# A nanobody interface with an Aequorivita acyl carrier protein

## The starting design

The starting design was a 116-residue nanobody (VHH) set against a mostly helical face of an acyl carrier protein from Aequorivita. All structures were predicted, and each outcome came from comparing the computed scores of two interfaces, with nothing measured.

Target sequence: MEKEEIFKLIMSISTEVLPELEGKDIPITDSLKDWGANSIDRAEIVLMTLESLSLNIPMVEVTTTRTIEELVDILHARL

Starting binder sequence: EVQLVESGGGLVQAGGSLRLFCAASGFTLSDYHTAWLRQAPGKRREWVALISTRGLTFYADSVKDRFTISRDNAKNTVSLQMNSLKPEDTAIYFCARREGGRRTLWGQGTQVTVSS

Here is the predicted structure of the unmutated complex.
Amino acid sequence: MEKEEIFKLIMSISTEVLPELEGKDIPITDSLKDWGANSIDRAEIVLMTLESLSLNIPMVEVTTTRTIEELVDILHARL
Amino acid sequence: EVQLVESGGGLVQAGGSLRLFCAASGFTLSDYHTAWLRQAPGKRREWVALISTRGLTFYADSVKDRFTISRDNAKNTVSLQMNSLKPEDTAIYFCARREGGRRTLWGQGTQVTVSS
């Protein structure tokens, strides 16, 4: 699964959790925190993404990421 | 009818433990993310713990290593074990079903009071 596909998945899930993101062009280098995701929103987005990819990654590895790109890179390495 | 009902709250001394329960009716808890949140007097509601459909858990920094969220699928309940309680943990605790899109089903809440 390519990094671009993982990014699109994360953005689809993020829009499901935060409908106000629909139609926004969020750079992969930004953080969801800067776009209005509070800590429970971000936790939920990560959990939904891991479940969609059927991944079991220690939460400490994914909770230390700041940008969407960092999250994409970790997920890509584990696929 | 879809409901969440919290129980197990009460008065406890600092350093003590309580276990809260959230019973769901009208739906299956394991189909949704479930969260515990709390609201102290004069403060905004803050999240405490989250459990996913697959059983992955997240905790707010303020309760990490002291609180444990778990789910009993056979009983259709989620529980919150609270250890090493502090007066600042005093709040109304709510169970919430998360559905994405910020749609949330709330319970009525259960009071936890921690005395020094």
């Amino acid at each position: 699964m390519e990094k671009e596909e993982i990014f699109k998945l994360i953005m689809s899930i993020s829009t499901e959790v935060l409908p106000e993101l629909e139609g926004k062009d969020i750079p992969i280098t930004d953080s969801l925190k800067d776009w209005g995701a509070n800590s429970i929103d971000r936790a939920e987005i990560v959990l939904m993404t891991l479940e969609s990819l059927s991944l079991n990654i220690p939460m400490v590895e994914v909770t230390t990421t700041r940008t969407i790109e960092e999250l994409v890179d970790i997920l890509h390495a584990r696929l | 009818e879809v409901q969440l009902v919290e129980s197990g709250g009460g008065l406890v001394q600092a350093g003590g433990s309580l276990r809260l329960f959230c019973a769901a009716s009208g739906f299956t808890l394991s189909d949704y993310h479930t969260a515990w949140l709390r609201q102290a007097p004069g403060k905004r509601r803050e999240w405490v713990a989250l459990i996913s459909t697959r059983g992955l858990t997240f905790y707010a920094d303020s309760v990490k290593d002291r609180f444990t969220i778990s789910r009993d699928n056979a009983k259709n309940t989620v529980s919150l074990q609270m250890n090493s309680l502090k007066p600042e943990d005093t709040a109304i605790y709510f169970c919430a079903r998360r559905e994405g899109g910020r749609r949330t089903l709330w319970g009525q809440g259960t009071q936890v009071t921690v005395s020094s």

Residues were numbered sequentially along each chain, without an antibody numbering scheme.

In the binder's CDR2, L50, L56 and F58 covered a hydrophobic patch around target L47, while S52, T53 and R54 met target E51. Binder H33 in CDR1 hydrogen-bonded to target E44 and E51, and framework residue W47 lay against target S39 and I40. In CDR3, R98 formed salt bridges with target D41 and E44, G101 bonded to the backbone of target V17, and R102 engaged target E20 and G36.

## CDR1 and CDR2 side chains

Trial 1 made the CDR1 mutation A35G, and computed binding went down. The alanine had only grazed target I40, yet the variant could not be placed on the target with confidence. So slight a contact did not explain the loss, although removing the methyl group may have loosened the binder's own structure. A35 was retained.

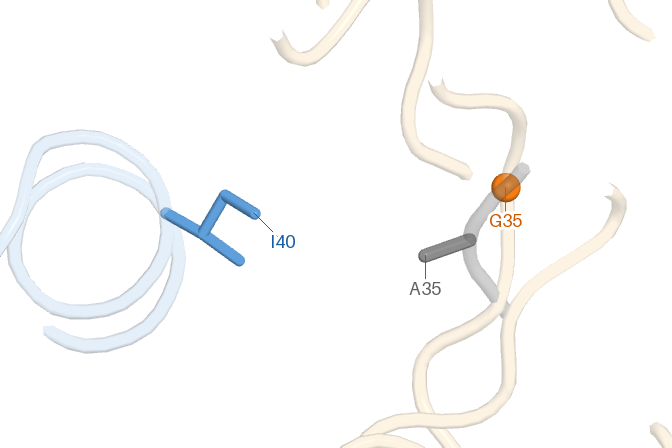
A35G beside target I40, with the old side chain in gray, the new one in orange and the target in blue. Throughout, dashed lines are the polar contacts of just the one model drawn; the text follows the consensus of the predictions, so the two can differ.

Trial 2, L29F/R54K, scored about level with the running best and was not carried forward. Position 29 in CDR1 had no consistent target contact as either leucine or phenylalanine. In CDR2, lysine rested against target E51 as arginine had, preserving a long, positively charged side chain near the glutamate.

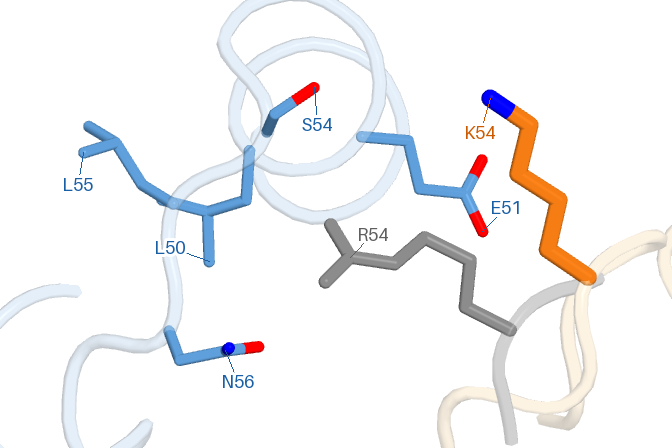
R54K with target L50, E51, S54, L55 and N56.

In trial 3, F58Y left computed binding essentially unchanged. Both rings contacted target A43, V46, L47 and M59, and the tyrosine reached target L50 in place of T63. The hydrophobic patch appeared to accept the added hydroxyl without benefiting from it, and F58 stayed.

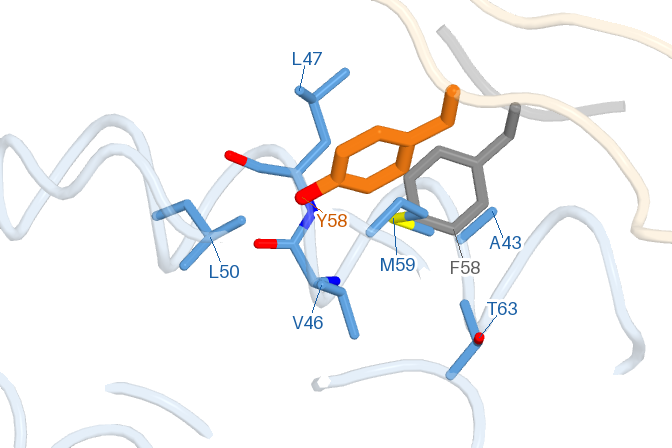
F58Y among target A43, V46, L47, L50, M59 and T63.

## CDR3 and CDR2 opposite the acidic residues

Trial 4 introduced R98I in CDR3, a predicted loss. Arginine had lain against target E44 and formed salt bridges with both it and target D41, whereas the isoleucine variant had no reliable binding mode. A branched hydrocarbon cannot pair with carboxylates, which probably accounted for the result. The mutation was dropped.

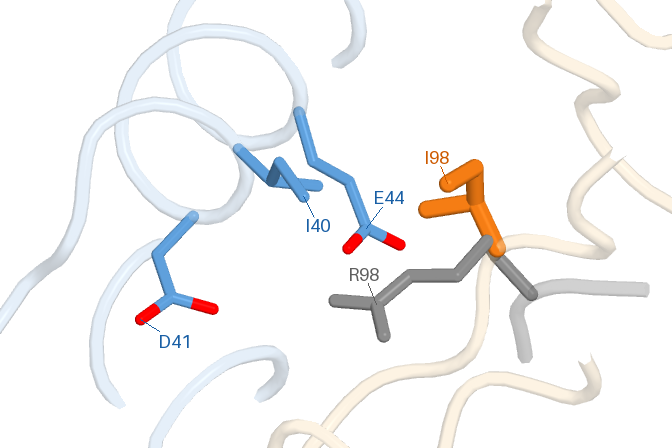
R98I opposite target I40, D41 and E44.

The CDR2 pair R54L/L56H, in trial 5, was inferior by the score and was discarded. Binder R54 had contacted target E51 and binder L56 had covered target L47, but the variant's placement was uncertain. The pair removed a positive charge near a glutamate and put a polar ring at a hydrophobic contact, and either change could have contributed.

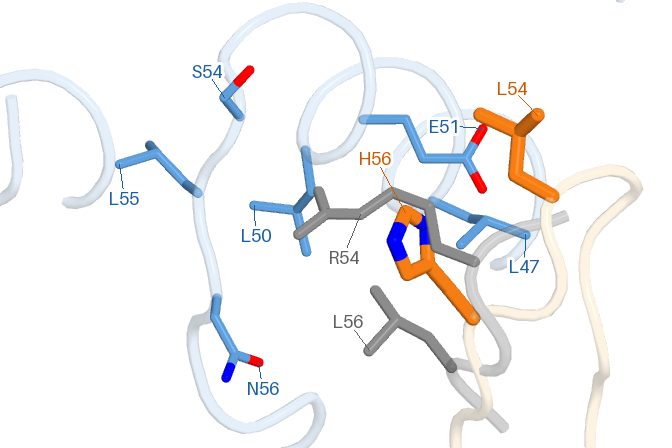
R54L/L56H with target L47, L50, E51, S54, L55 and N56.

With R54G in trial 6, computed binding held about steady, and the running best stood. Glycine made only marginal contact with target E51. Binder F58 gained a contact with target L50, while binder W47 lost its hydrogen bond to target S39. The arginine therefore seemed dispensable here, which suggested that losing its charge was not enough to explain trial 5.

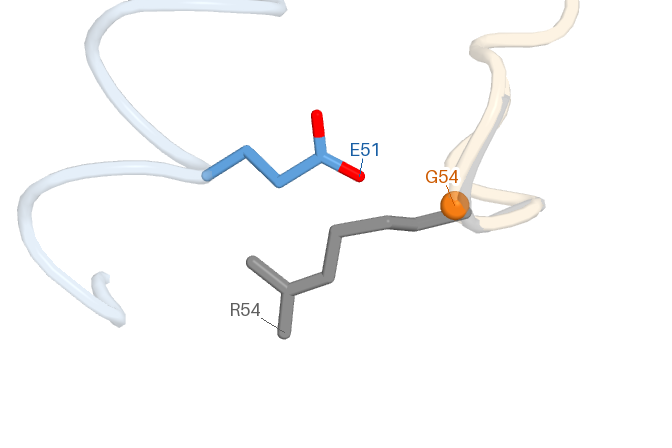
R54G near target E51, with the old binder laid onto the new pose.

Trial 7 placed G101Q in CDR3 and lowered computed binding. The glycine had formed a backbone-to-backbone hydrogen bond with target V17, and with glutamine no dependable complex emerged. Such a close approach may have left little room for a side chain, or required a backbone shape that favors glycine. G101 was kept.

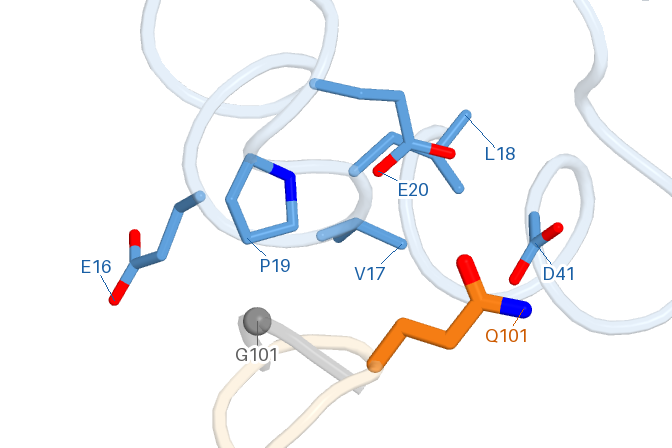
G101Q with target E16, V17, L18, P19, E20 and D41.

R98N, in trial 8, was inferior to the running best by the score. The arginine's salt bridges to target D41 and E44 gave way to a poorly defined complex. Asparagine can donate hydrogen bonds but is short and neutral, so polarity alone appeared insufficient at this position.

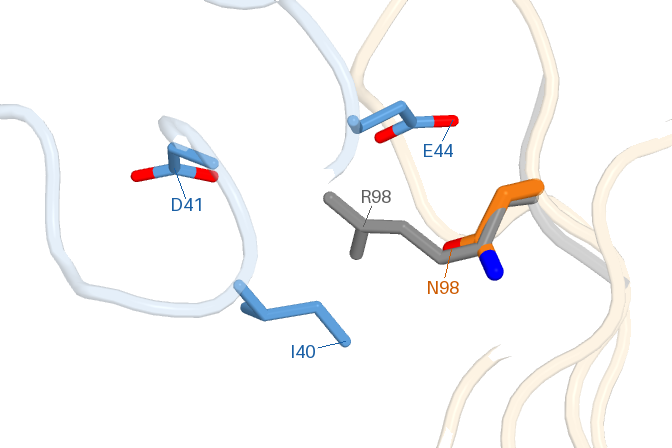
R98N with target I40, D41 and E44, the variant laid onto the earlier design's pose.

Trial 9 tested R98H and gave a predicted loss. No trustworthy arrangement replaced the one in which arginine bridged target D41 and E44. Histidine is shorter and mostly uncharged at neutral pH, so together with the isoleucine and asparagine results it suggested a need for reach, positive charge or both. The starting design remained the running best.

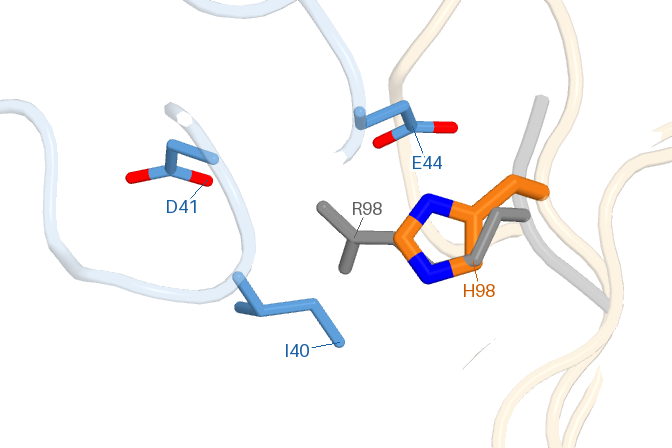
R98H with target I40, D41 and E44, the variant superimposed on the earlier design's pose.

## The CDR2 turn and the other loops

In trial 10, S52G in CDR2 raised computed binding and became the running best. The serine had contacted target L47 and hydrogen-bonded to target E51, while glycine only brushed both. Binder W47 gained a contact with target M59, and binder F58 exchanged target T63 for target L50. These shifts did not clearly explain the gain, but glycine may have let the turn settle more comfortably against the helix.

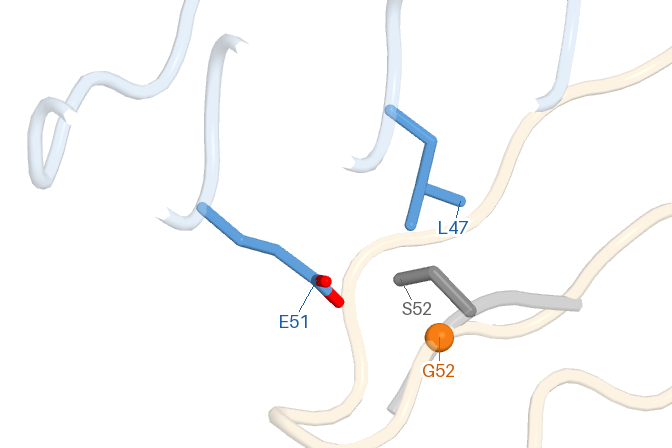
Binder mutation S52G beside target L47 and E51.

Trial 11 added G101F, and computed binding fell. In the running best, the glycine backbone bonded to that of target E16, whereas phenylalanine leaned on target P19. Binder W47, F58 and R98 also lost their packing against target M59, L50 and E44, respectively. As with glutamine, a side chain here seemed to disturb the loop's fit, and the glycine was retained.

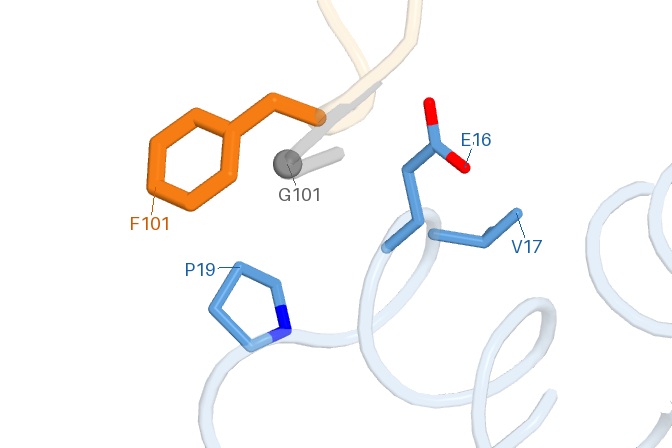
G101F with target E16, V17 and P19.

R54K alone, in trial 12, was superior by the score and was carried forward with S52G. Lysine kept the contact with target E51 and the hydrogen bond to its backbone, but gave up arginine's bond to target S54. The backbones of binder K54 and G55 now also bonded to target E51, a plausible source of the gain because the amide groups of a turn can cradle a carboxylate. The same mutation had been part of a neutral pair in trial 2, so its effect may have depended on S52G or been masked by L29F.

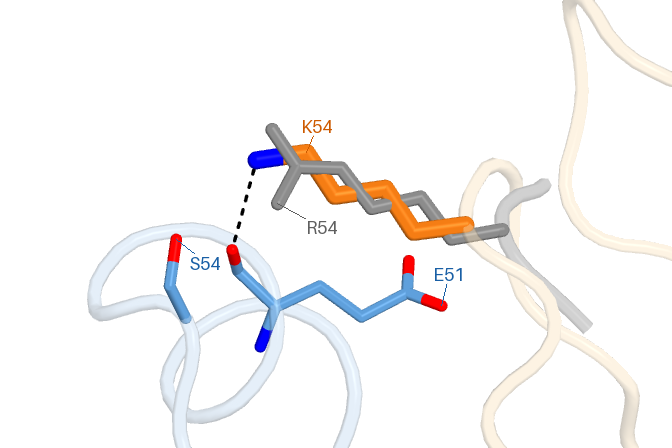
R54K with target E51 and S54.

Trial 13 combined H33Y/L50K and produced a large predicted loss. Binder H33 had bonded to target E44 and touched target M48, while binder L50 had sat against target A43, E44 and L47. The variant lacked a credible placement and was dropped. Tyrosine may have crowded the center of the interface, or lysine may have buried a charge there, but the trial did not separate these effects.

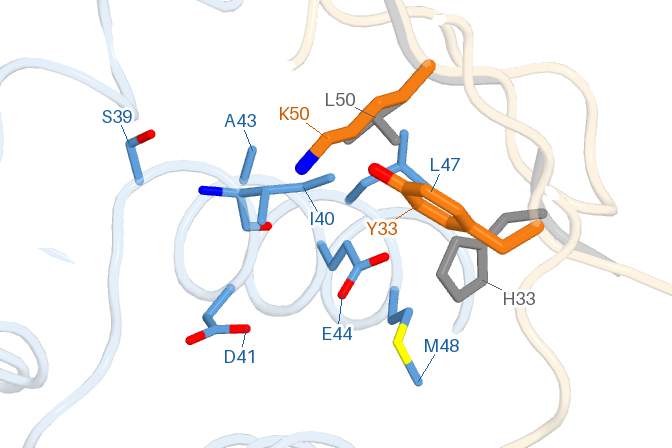
H33Y/L50K with target residues including A43, E44, L47 and M48, the variant laid onto the earlier design's pose.

Trial 14 made T53Y in CDR2, and computed binding dropped sharply. Tyrosine preserved the backbone hydrogen bond to target E51 but lost the one from the threonine side chain. The backbone bonds from binder G55 and L56 to that glutamate also vanished, although binder H33 gained a bond to it and a contact with target L47. The small hydroxyl-bearing side chain probably helped organize the turn around the carboxylate. T53 stayed.

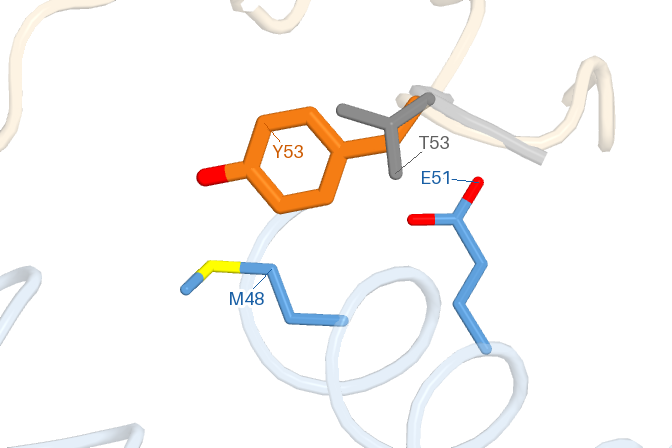
T53Y beside target M48 and E51.

## The hydrophobic patch

F58I, in trial 15, made no appreciable difference to the score and was not adopted. Isoleucine still reached target A43, L47 and M59, but not target V46 or L50. Framework residue L37 gained a contact with target I40, while binder W47 lost its bond to target S39 and binder T53 and G55 lost backbone bonds to target E51. Taken with F58Y, this suggested that hydrophobic bulk mattered more here than a particular ring.

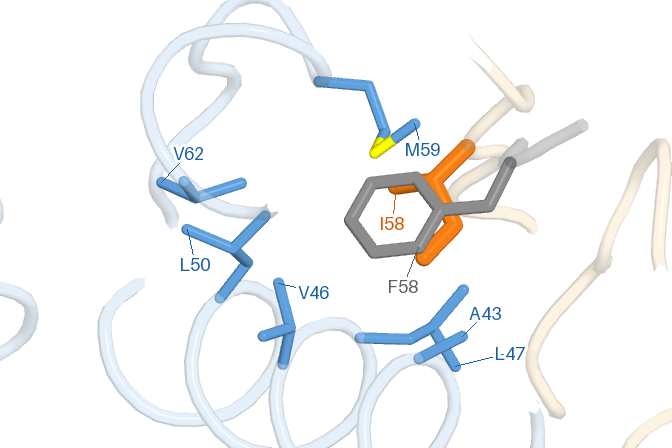
F58I among target A43, V46, L47, L50, M59 and V62.

Trial 16 introduced Y59W in CDR2, a predicted gain that joined the running best. Tyrosine had scarcely reached target M59, whereas tryptophan lay against it. Binder F58 regained target T63, and binder W47 lost its hydrogen bond to target S39. The larger indole likely offered a better surface for the flexible, nonpolar methionine.

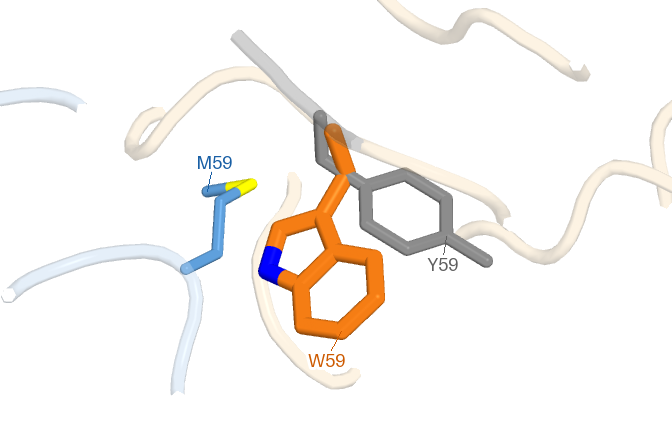
Binder mutation Y59W beside target M59.

## CDR1 and CDR3 near target E44 and E16

With H33N/G100S in trial 17, computed binding went up, and both mutations were kept. Asparagine preserved the hydrogen bond and packing with target E44 but no longer touched target M48. Serine made fuller contact with target E16 than glycine had, and binder W47 recovered its bond to target S39. Compact polar side chains may have suited both acidic neighbors, although neither mutation could be credited separately.

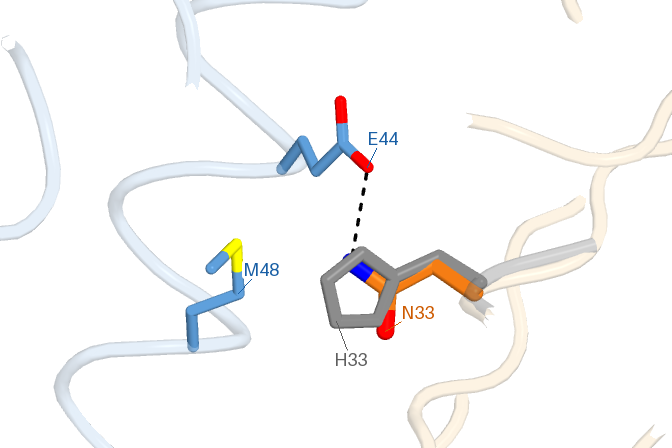
H33N with target E44 and M48.

## The resulting interface

The best design overall carried H33N/S52G/R54K/Y59W/G100S. It was far superior to the starting design by the score, and its interface was predicted with confidence.

Final binder sequence: EVQLVESGGGLVQAGGSLRLFCAASGFTLSDYNTAWLRQAPGKRREWVALIGTKGLTFWADSVKDRFTISRDNAKNTVSLQMNSLKPEDTAIYFCARRESGRRTLWGQGTQVTVSS

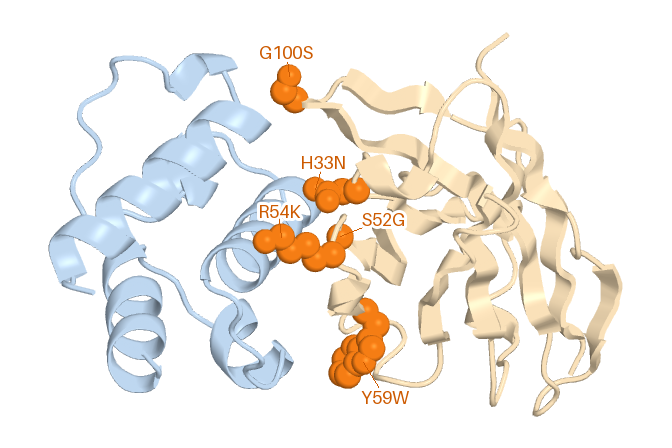
The whole final complex, with the target in pale blue, the binder in pale orange and the side chains that differ from the start as orange spheres.

## What the predictions favored

The predictions favored a binder that covered the target's hydrophobic patch and supplied polar partners for the surrounding acids. Nonpolar side chains at binder positions 50, 56 and 58 covered target L47 and its neighbors, with phenylalanine, tyrosine and isoleucine about equally acceptable at 58. Tryptophan at binder position 59 added cover over target M59, and framework residues L37 and W47 met target I40.

Target D41 and E44 were best served by arginine at binder position 98, accompanied by binder R102 at the aspartate and a compact hydrogen-bond donor, binder N33, at the glutamate. Target E51 was held largely by the CDR2 backbone, in a turn with glycine at 52, threonine at 53 and lysine at 54. Binder S100 contacted target E16, although it was tested only together with N33.

The predictions disfavored shorter, neutral replacements for binder R98, a bulky ring at 53, large side chains at 101 and glycine at 35. The pairs R54L/L56H and H33Y/L50K were also changes to avoid. Each put a polar or charged residue in place of a leucine facing target L47, though neither pair isolated that change as the cause.